# A nanobody against a YkgJ family protein, mutation by mutation

Our starting design is a nanobody that reaches with all three CDR loops onto a mostly helical patch of its target, a YkgJ family cysteine cluster protein from Nitrospirota, or possibly one domain of it.

Here is the target: MTLLNLLNYELSWHDREKWDKAIHLLKIFLSAHHEEIAHVRDLARIIRFRIDEIDAFIQQNTSIVCPHCERVCCINRHGYYDYEDLIYIHTLGLKPPIYKEDLSDADPCQFLSEFGCTIQRAVRPFRCNWYFCNALLEHIEQGPAKPYRTFIRQLDEILELRKEMLDEFFRILKTNFLHSLSS

And here is the starting nanobody: QVQLVESGGGLVQAGGSLRLSCAASGLFFQLYAMGWFRQAPGKEREFVAAILPSGKTYYADSVKGRFTISRDNSKNTQYLQMNSLKPEDTAVYYCAAGVGDDLDDPDYYDYWGQGTQVTVSS

Co-folded model of the target and the binder:
Amino acid sequence: MTLLNLLNYELSWHDREKWDKAIHLLKIFLSAHHEEIAHVRDLARIIRFRIDEIDAFIQQNTSIVCPHCERVCCINRHGYYDYEDLIYIHTLGLKPPIYKEDLSDADPCQFLSEFGCTIQRAVRPFRCNWYFCNALLEHIEQGPAKPYRTFIRQLDEILELRKEMLDEFFRILKTNFLHSLSS
Amino acid sequence: QVQLVESGGGLVQAGGSLRLSCAASGLFFQLYAMGWFRQAPGKEREFVAAILPSGKTYYADSVKGRFTISRDNSKNTQYLQMNSLKPEDTAVYYCAAGVGDDLDDPDYYDYWGQGTQVTVSS
Repeated sequence: MTLLNLLNYELSWHDREKWDKAIHLLKIFLSAHHEEIAHVRDLARIIRFRIDEIDAFIQQNTSIVCPHCERVCCINRHGYYDYEDLIYIHTLGLKPPIYKEDLSDADPCQFLSEFGCTIQRAVRPFRCNWYFCNALLEHIEQGPAKPYRTFIRQLDEILELRKEMLDEFFRILKTNFLHSLSS
Repeated sequence: QVQLVESGGGLVQAGGSLRLSCAASGLFFQLYAMGWFRQAPGKEREFVAAILPSGKTYYADSVKGRFTISRDNSKNTQYLQMNSLKPEDTAVYYCAAGVGDDLDDPDYYDYWGQGTQVTVSS
């Protein structure tokens, strides 16, 4: 049952077959239900726009702090995509980067370069938009409070939109699973 | 839906200790400043302690050296360790969460718990 697998799927970074199956099933569902997911796509596009709006604040602070950091907080464990990230990215018609599966969780993120993250913000895991290490937090706390308060309000709004998008996606998924049982 | 839930209040004799906890949900806990305020009957709510996302701490003069605030971001929980308690520490203690640098002003906290009673007998 393809739809049942999507309802209960547990994503695994270290299991290529489970990872590829998740992406395959998700892409099939999105294609088969193109008209039904129109609102999900609209919400995803709004979320993408709102994430682009916070990028300047994130880059401004990271460009000052991170080149001087002795302990990298961008590690592979923090950069793993979850199922909700895949729903968002594939609903936009995008795809996550190809990743290496034999890396340690604690090592620097495979997409981190000396010039920062090599992944465009739209296809980063959601965690990468809000996770800050102590060094970065200390820098932000010593600066003006208003930009940080604005950034947090923008994040809270994105979180509400993301919840709405995911609730709608799973409602459509569950409805189609139930209909498939009655046919 | 943000929720802040205090626990650990109770009755204690003067000189004793209590540890308050505040469990948070529905927010990006690690990005919020967390605070403790208290209100005794017939008095206005007053600042007790705060802890910034970075872990920096601030205390009201009346509790410095006796109270210690801490946070555990992995559990979305902050704590207030209260030692050498005095009868004047008797109050309802409130957990608060906010964003900004006016840590002792309740108007800069966006979310509040329902409070937990601490009673210090002489």

Every structure here, and every verdict on binding, comes from computation rather than measurement. Numbering runs sequentially along each chain, with no antibody scheme.

The binder's CDR1 lies across a hydrophobic stretch that includes target W130, F132, I152 and L155. CDR2 meets target L137 and E141, while CDR3 gathers around target R149, which forms a salt bridge with binder D110. We build each variant on the best design so far, the reference, and compare the two.

## S54Y and Y108D

We begin with a pair. Binder S54, in CDR2, hydrogen-bonds to target E141 through both side chain and backbone. Binder Y108, in CDR3, makes a backbone hydrogen bond to target R149.

Here's the takeaway for S54Y with Y108D: predicted binding deteriorates. The variant has no reliable placement on the target, so we have no new contacts to read. A bulky ring may disrupt the serine's close bonding, but we can't separate the two mutations here. We keep the starting design.

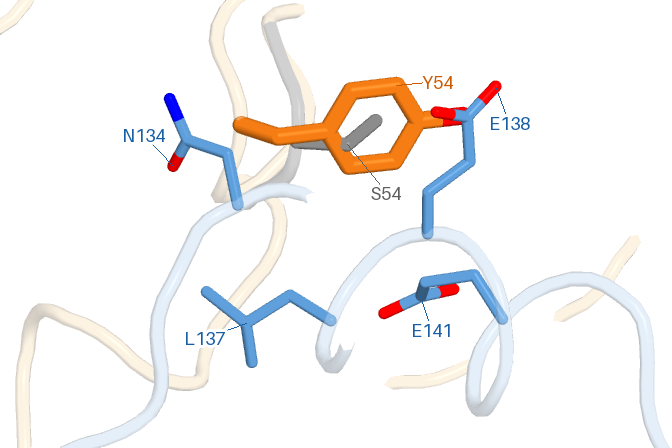
Binder S54Y near target N134, L137, E138 and E141, with the old side chain gray, the new one orange and target residues blue. These views use one predicted model apiece and draw its polar contacts as dashes; some don't hold up in repeat predictions, and the text doesn't count them.

## L52D

Binder L52, also in CDR2, rests against target E141. Now we make it aspartate.

Against the target, the L52D form is predicted to perform worse than the reference. How it would dock is uncertain. Plausibly, we have traded a nonpolar contact for repulsion between neighboring carboxylates. Leucine stays.

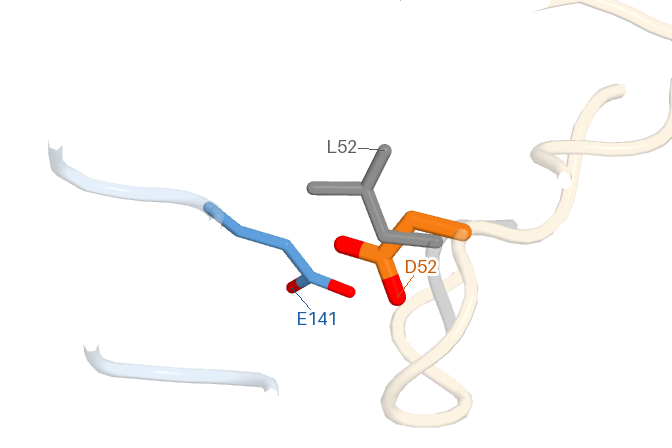
Binder L52D beside target E141.

## G100L

Over in CDR3, binder G100 has no side chain and only grazes target A145.

The G100L mutant is expected to bind more avidly than the reference. The leucine settles against target I140, E141 and Y148, apparently filling space that glycine leaves empty. That seems to outweigh losing the backbone hydrogen bond from binder Y108 to target R149. This variant becomes our reference.

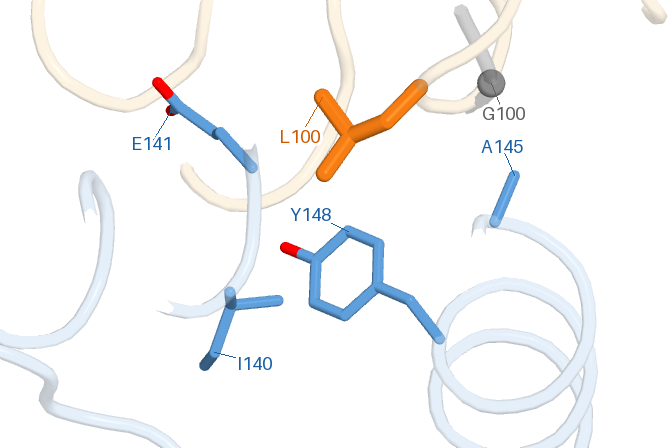
Binder G100L with target I140, E141, A145 and Y148.

## L31T

Binder L31, in CDR1, leans on target I152 and makes a backbone hydrogen bond to target Y148.

Basically, L31T pushes predicted binding downward. Threonine retains both interactions, so the contacts alone don't explain it. Perhaps a shorter, more polar side chain covers this hydrophobic neighborhood less well. We keep leucine.

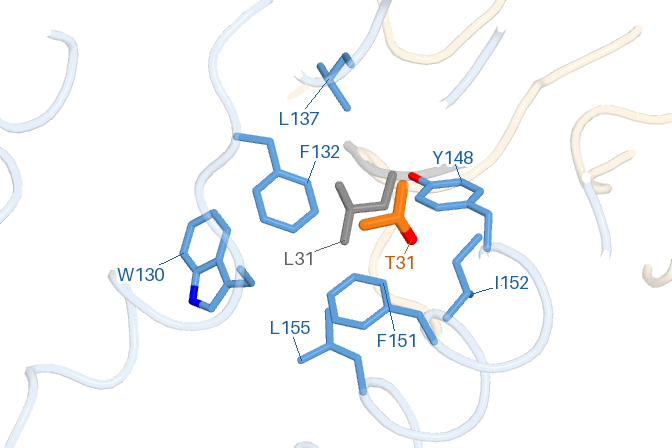
Binder L31T among target W130, F132, L137, Y148, F151, I152 and L155.

## S54K and V99D

Next come two charges. Lysine replaces binder S54, the hydrogen-bonding partner of target E141. Aspartate replaces binder V99, which sits against target Y148 and R149.

Introducing S54K and V99D into the binder sharply lowers its predicted affinity. No trustworthy arrangement of the complex emerges. On paper, each new charge has an opposite charge nearby. But lysine may be too long for the serine's spot, and burying aspartate against an aromatic ring is probably costly. Either could be responsible, and we keep neither.

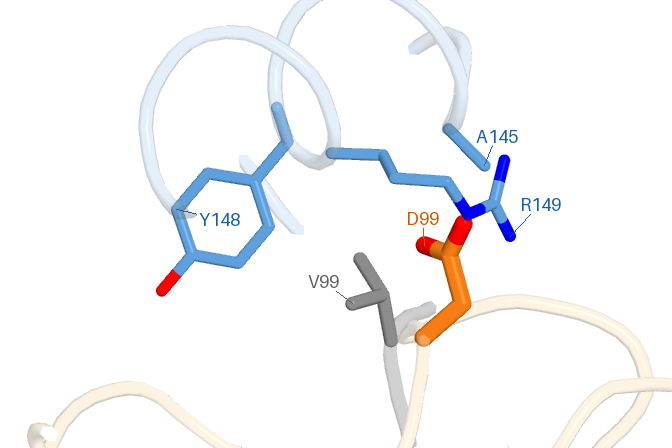
Binder V99D, with the variant laid onto the earlier design's pose, near target A145, Y148 and R149.

## F28W and L52H

Binder F28, in CDR1, nestles among target F126, W130, L155 and L159, and binder L52 still lies against target E141.

Together, F28W and L52H greatly weaken predicted binding. Again, the docking is too uncertain to interpret. Tryptophan might crowd its site, or histidine might be a poor substitute for leucine's flexible nonpolar surface. The reference stands.

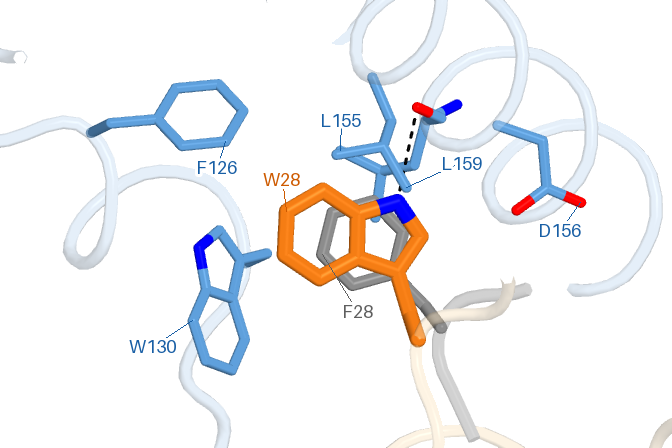
Binder F28W with target F126, W130, L155, D156 and L159.

## F28A

What if we remove that ring altogether? F28A takes away the group that touches target F126, W130, L155 and L159.

The takeaway for F28A is that predicted binding holds about steady. Alanine reaches only target L155, but binder L31 picks up target W130, and binder Y32 now presses against target D156. The neighbors may be compensating, which suggests the ring is dispensable for all its contacts. With no clear gain, we retain F28.

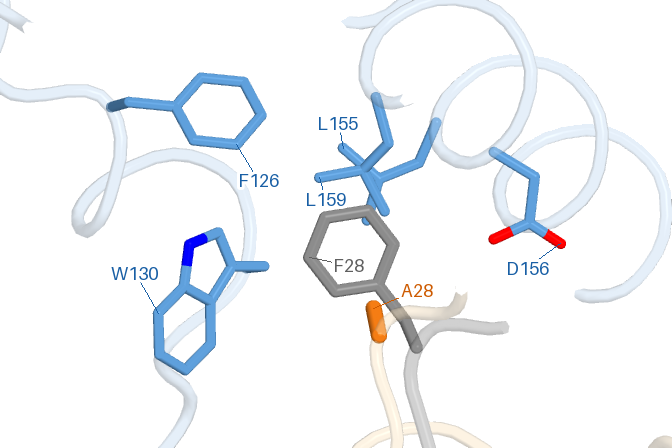
Binder F28A with target F126, W130, L155, D156 and L159.

## F28Y and L100Q

Now we add polarity in two places: a hydroxyl on binder F28, in its hydrophobic cluster, and an amide in place of binder L100, which touches target I140, E141 and Y148.

This form is predicted to perform worse against the target than the reference. Tyrosine keeps phenylalanine's partners. Glutamine still lies against target E141 and Y148, but swaps the nonpolar contact with I140 for a hydrogen bond to its backbone. That bond may not repay the cost of pulling an amide out of water, though the hydroxyl could also be at fault. We drop both.

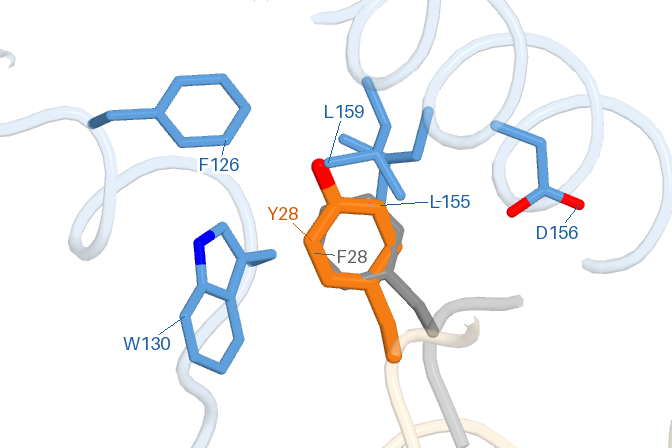
Binder F28Y with target F126, W130, L155, D156 and L159.

## V99L

Back to binder V99, which touches target Y148 and R149 in the reference. Leucine adds one carbon.

In the prediction, the V99L mutant binds more avidly than the reference. Leucine keeps both partners and reaches target I152, which valine touched in the starting design. Binder S54 also gains contact with target E138, and binder L100 with target A145. The longer nonpolar side chain probably seats the loop more snugly. We carry V99L forward, alongside G100L.

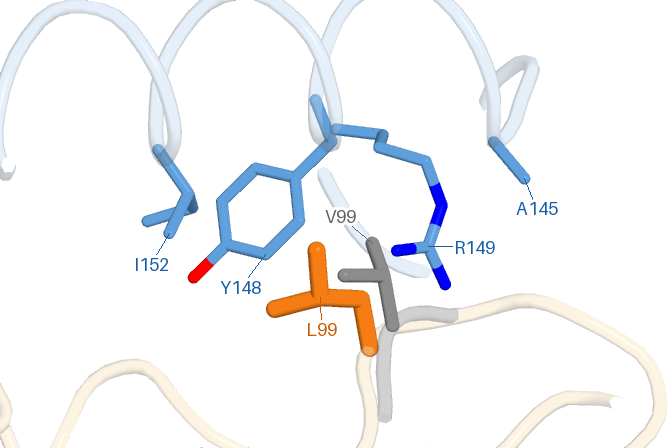
Binder V99L with target A145, Y148, R149 and I152.

## Y108H

By now, binder Y108 only brushes target R149. We swap its ring for histidine's.

Basically, Y108H leaves predicted binding about where it is. Histidine is just as peripheral, which likely explains the indifference, although binder L100 slips away from target A145. Tyrosine remains.

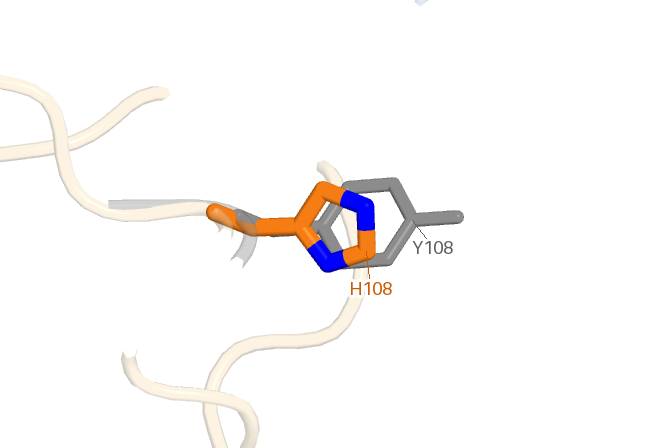
Binder Y108H, with no target residue close enough to be drawn.

## F28L and D101E

Here leucine replaces binder F28 among target F126, W130, L155 and L159. Meanwhile, glutamate replaces binder D101, which forms a salt bridge with target R149 in the reference.

Introducing F28L and D101E raises predicted affinity. Leucine gives up target F126 but holds the other partners. Glutamate preserves the salt bridge and also lies against target A145 and R149, while binder S54 loses touch with target E138. The longer acid may fit better, and leucine may be enough for the hydrophobic patch, but we can't apportion the credit. Both enter the reference.

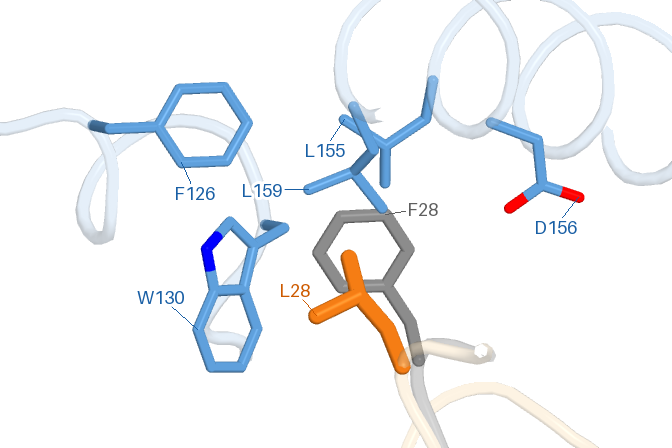
Binder F28L with target F126, W130, L155, D156 and L159.

## Y108D

We return to Y108D, this time alone. The binder's tyrosine still just skims target R149.

Y108D has essentially no effect on predicted binding. Aspartate stays on the fringe, with no salt bridge, and binder E101 loses its close packing against target R149. This casts suspicion on S54Y in our first variant, though the background has changed since then. We keep Y108.

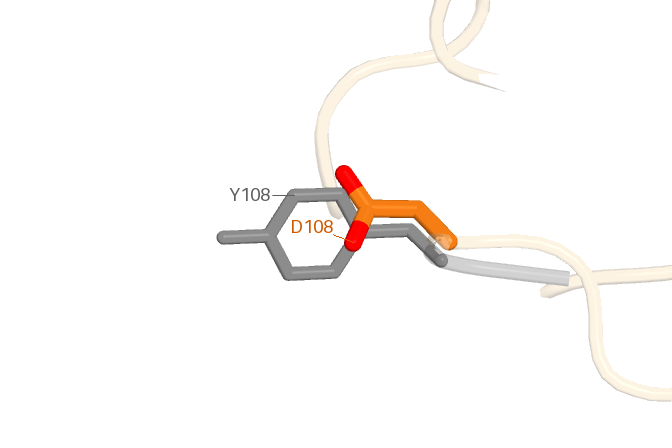
Binder Y108D, with no target residue near enough to be drawn.

## A33S

Binder A33, in CDR1, makes no lasting contact with the target. Serine adds a hydroxyl.

The takeaway for A33S: predicted binding stays about level. Serine finds no steady partner either, so the hydroxyl presumably has little to contribute. The reference is unchanged.

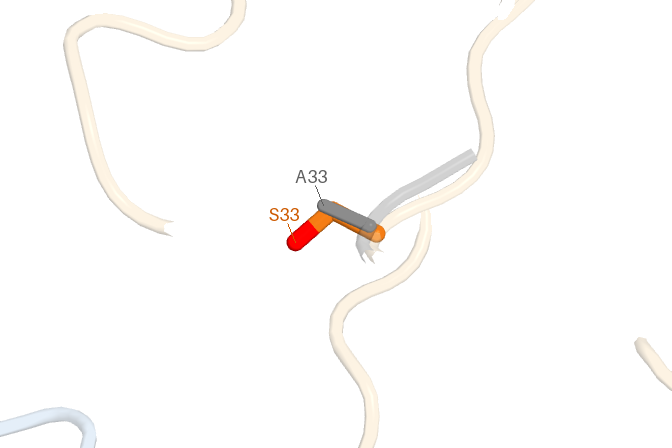
Binder A33S, with no target residue within drawing range.

## K56R

Binder K56, in CDR2, also lacks a consistent target partner. Arginine preserves its charge.

The K56R form is predicted to perform on a par with the reference. Arginine stays unengaged, although binder S54 regains contact with target E138. This position seems to lie outside the working interface, and we leave it as lysine.

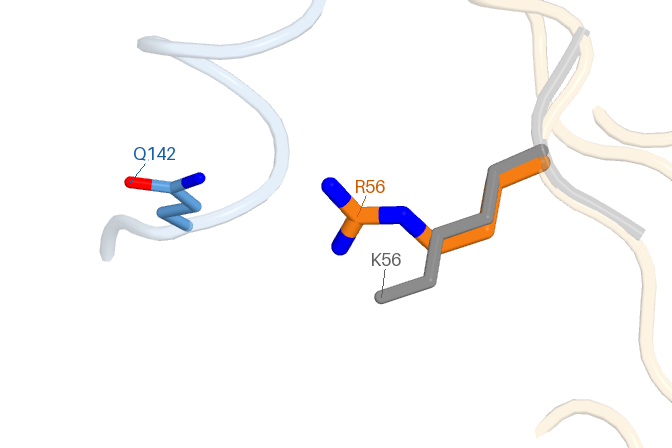
Binder K56R near target Q142.

## S54Q

Now we change binder S54 alone, replacing it with glutamine where side chain and backbone both bond to target E141.

The S54Q mutant is expected to bind far less avidly than the reference. Glutamine still hydrogen-bonds to target E141 and touches N134 and E138, but the backbone bond is gone. Binder Q30 gains a hydrogen bond to the backbone of target F132, while binder L100 and E101 both lose target A145. The longer side chain probably shifts the binder out of its close fit, consistent with the setbacks involving tyrosine and lysine here. Serine stays.

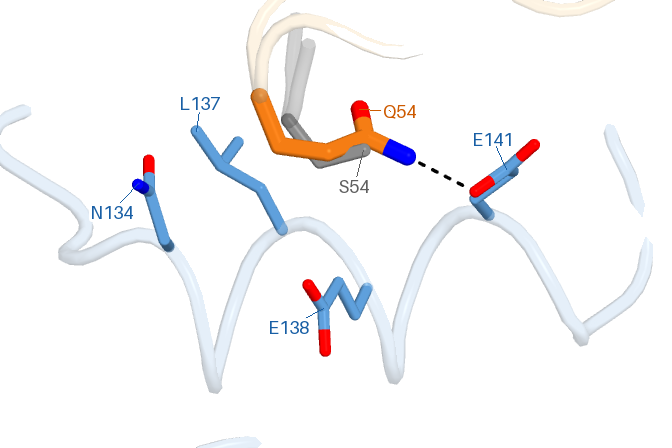
Binder S54Q with target N134, L137, E138 and E141.

## Y32D and Y111L

Binder Y32, in CDR1, rests on target I152 and hydrogen-bonds to target D156. Binder Y111, in CDR3, has only a glancing contact with that same aspartate.

Basically, Y32D with Y111L pushes predicted binding steeply downward. The new aspartate loses the hydrogen bond and hardly reaches target I152, and the leucine has no steady partner. Binder L27 gains target W130 and L159, and binder L28 gains D156. But binder L99 loses I152, and binder L100 loses I140 and A145. An acid near target D156 may repel it and tilt the binder, though Y111L could contribute. We keep both tyrosines.

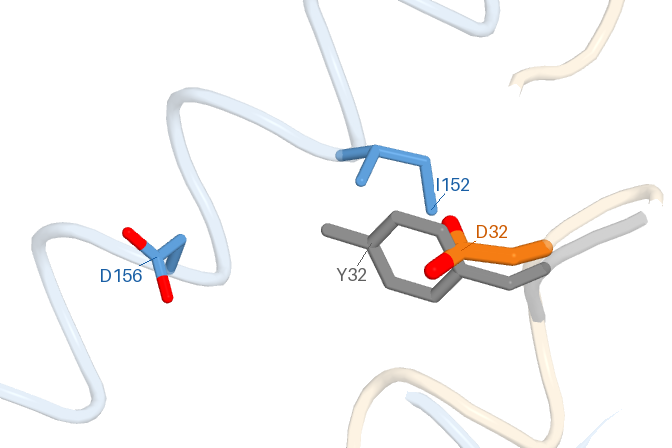
Binder Y32D with target I152 and D156.

## What this target wants

Our best design carries F28L, V99L, G100L and D101E. It is predicted to bind far better than the start, and its modelled interface is confident.

Here is its sequence: QVQLVESGGGLVQAGGSLRLSCAASGLLFQLYAMGWFRQAPGKEREFVAAILPSGKTYYADSVKGRFTISRDNSKNTQYLQMNSLKPEDTAVYYCAAGLLEDLDDPDYYDYWGQGTQVTVSS

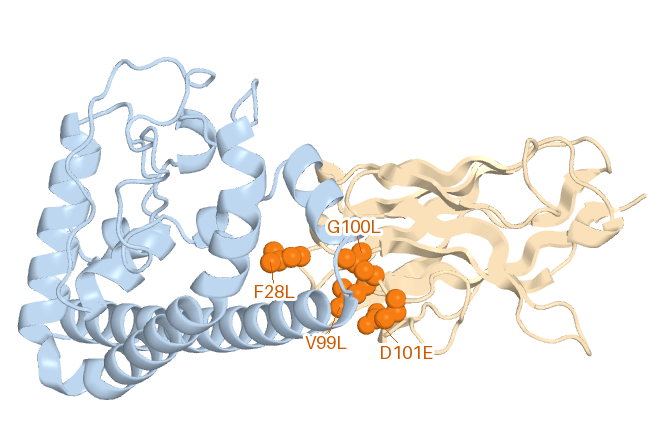
The whole final complex, with the target pale blue, the binder pale orange and side chains that differ from the start as orange spheres.

The predictions favor nonpolar bulk in CDR3. The clearest gains come from leucines at binder positions 99 and 100, which together cover target I140, E141, A145, Y148, R149 and I152. Beside them, binder E101 and D110 offer acidic partners to target R149.

In CDR1, the predictions favor leucine at 31, against target W130, F132 and I152. They also support keeping Y32, which combines a ring against I152 with a hydrogen bond to D156. Position 28 needs no ring: alanine is tolerated, and leucine belongs to a successful pair. In CDR2, they favor leucine at 52 and a small serine at 54, bonded closely to target E141. The substitutions at binder positions 33, 56 and, in the later designs, 108 make little difference.

What should we avoid? The predictions argue against longer side chains at 54, an acid at 52 and threonine at 31. With less certainty, since those mutations come in pairs, they also discourage an acid at 32 and polar replacements at 99 or 100.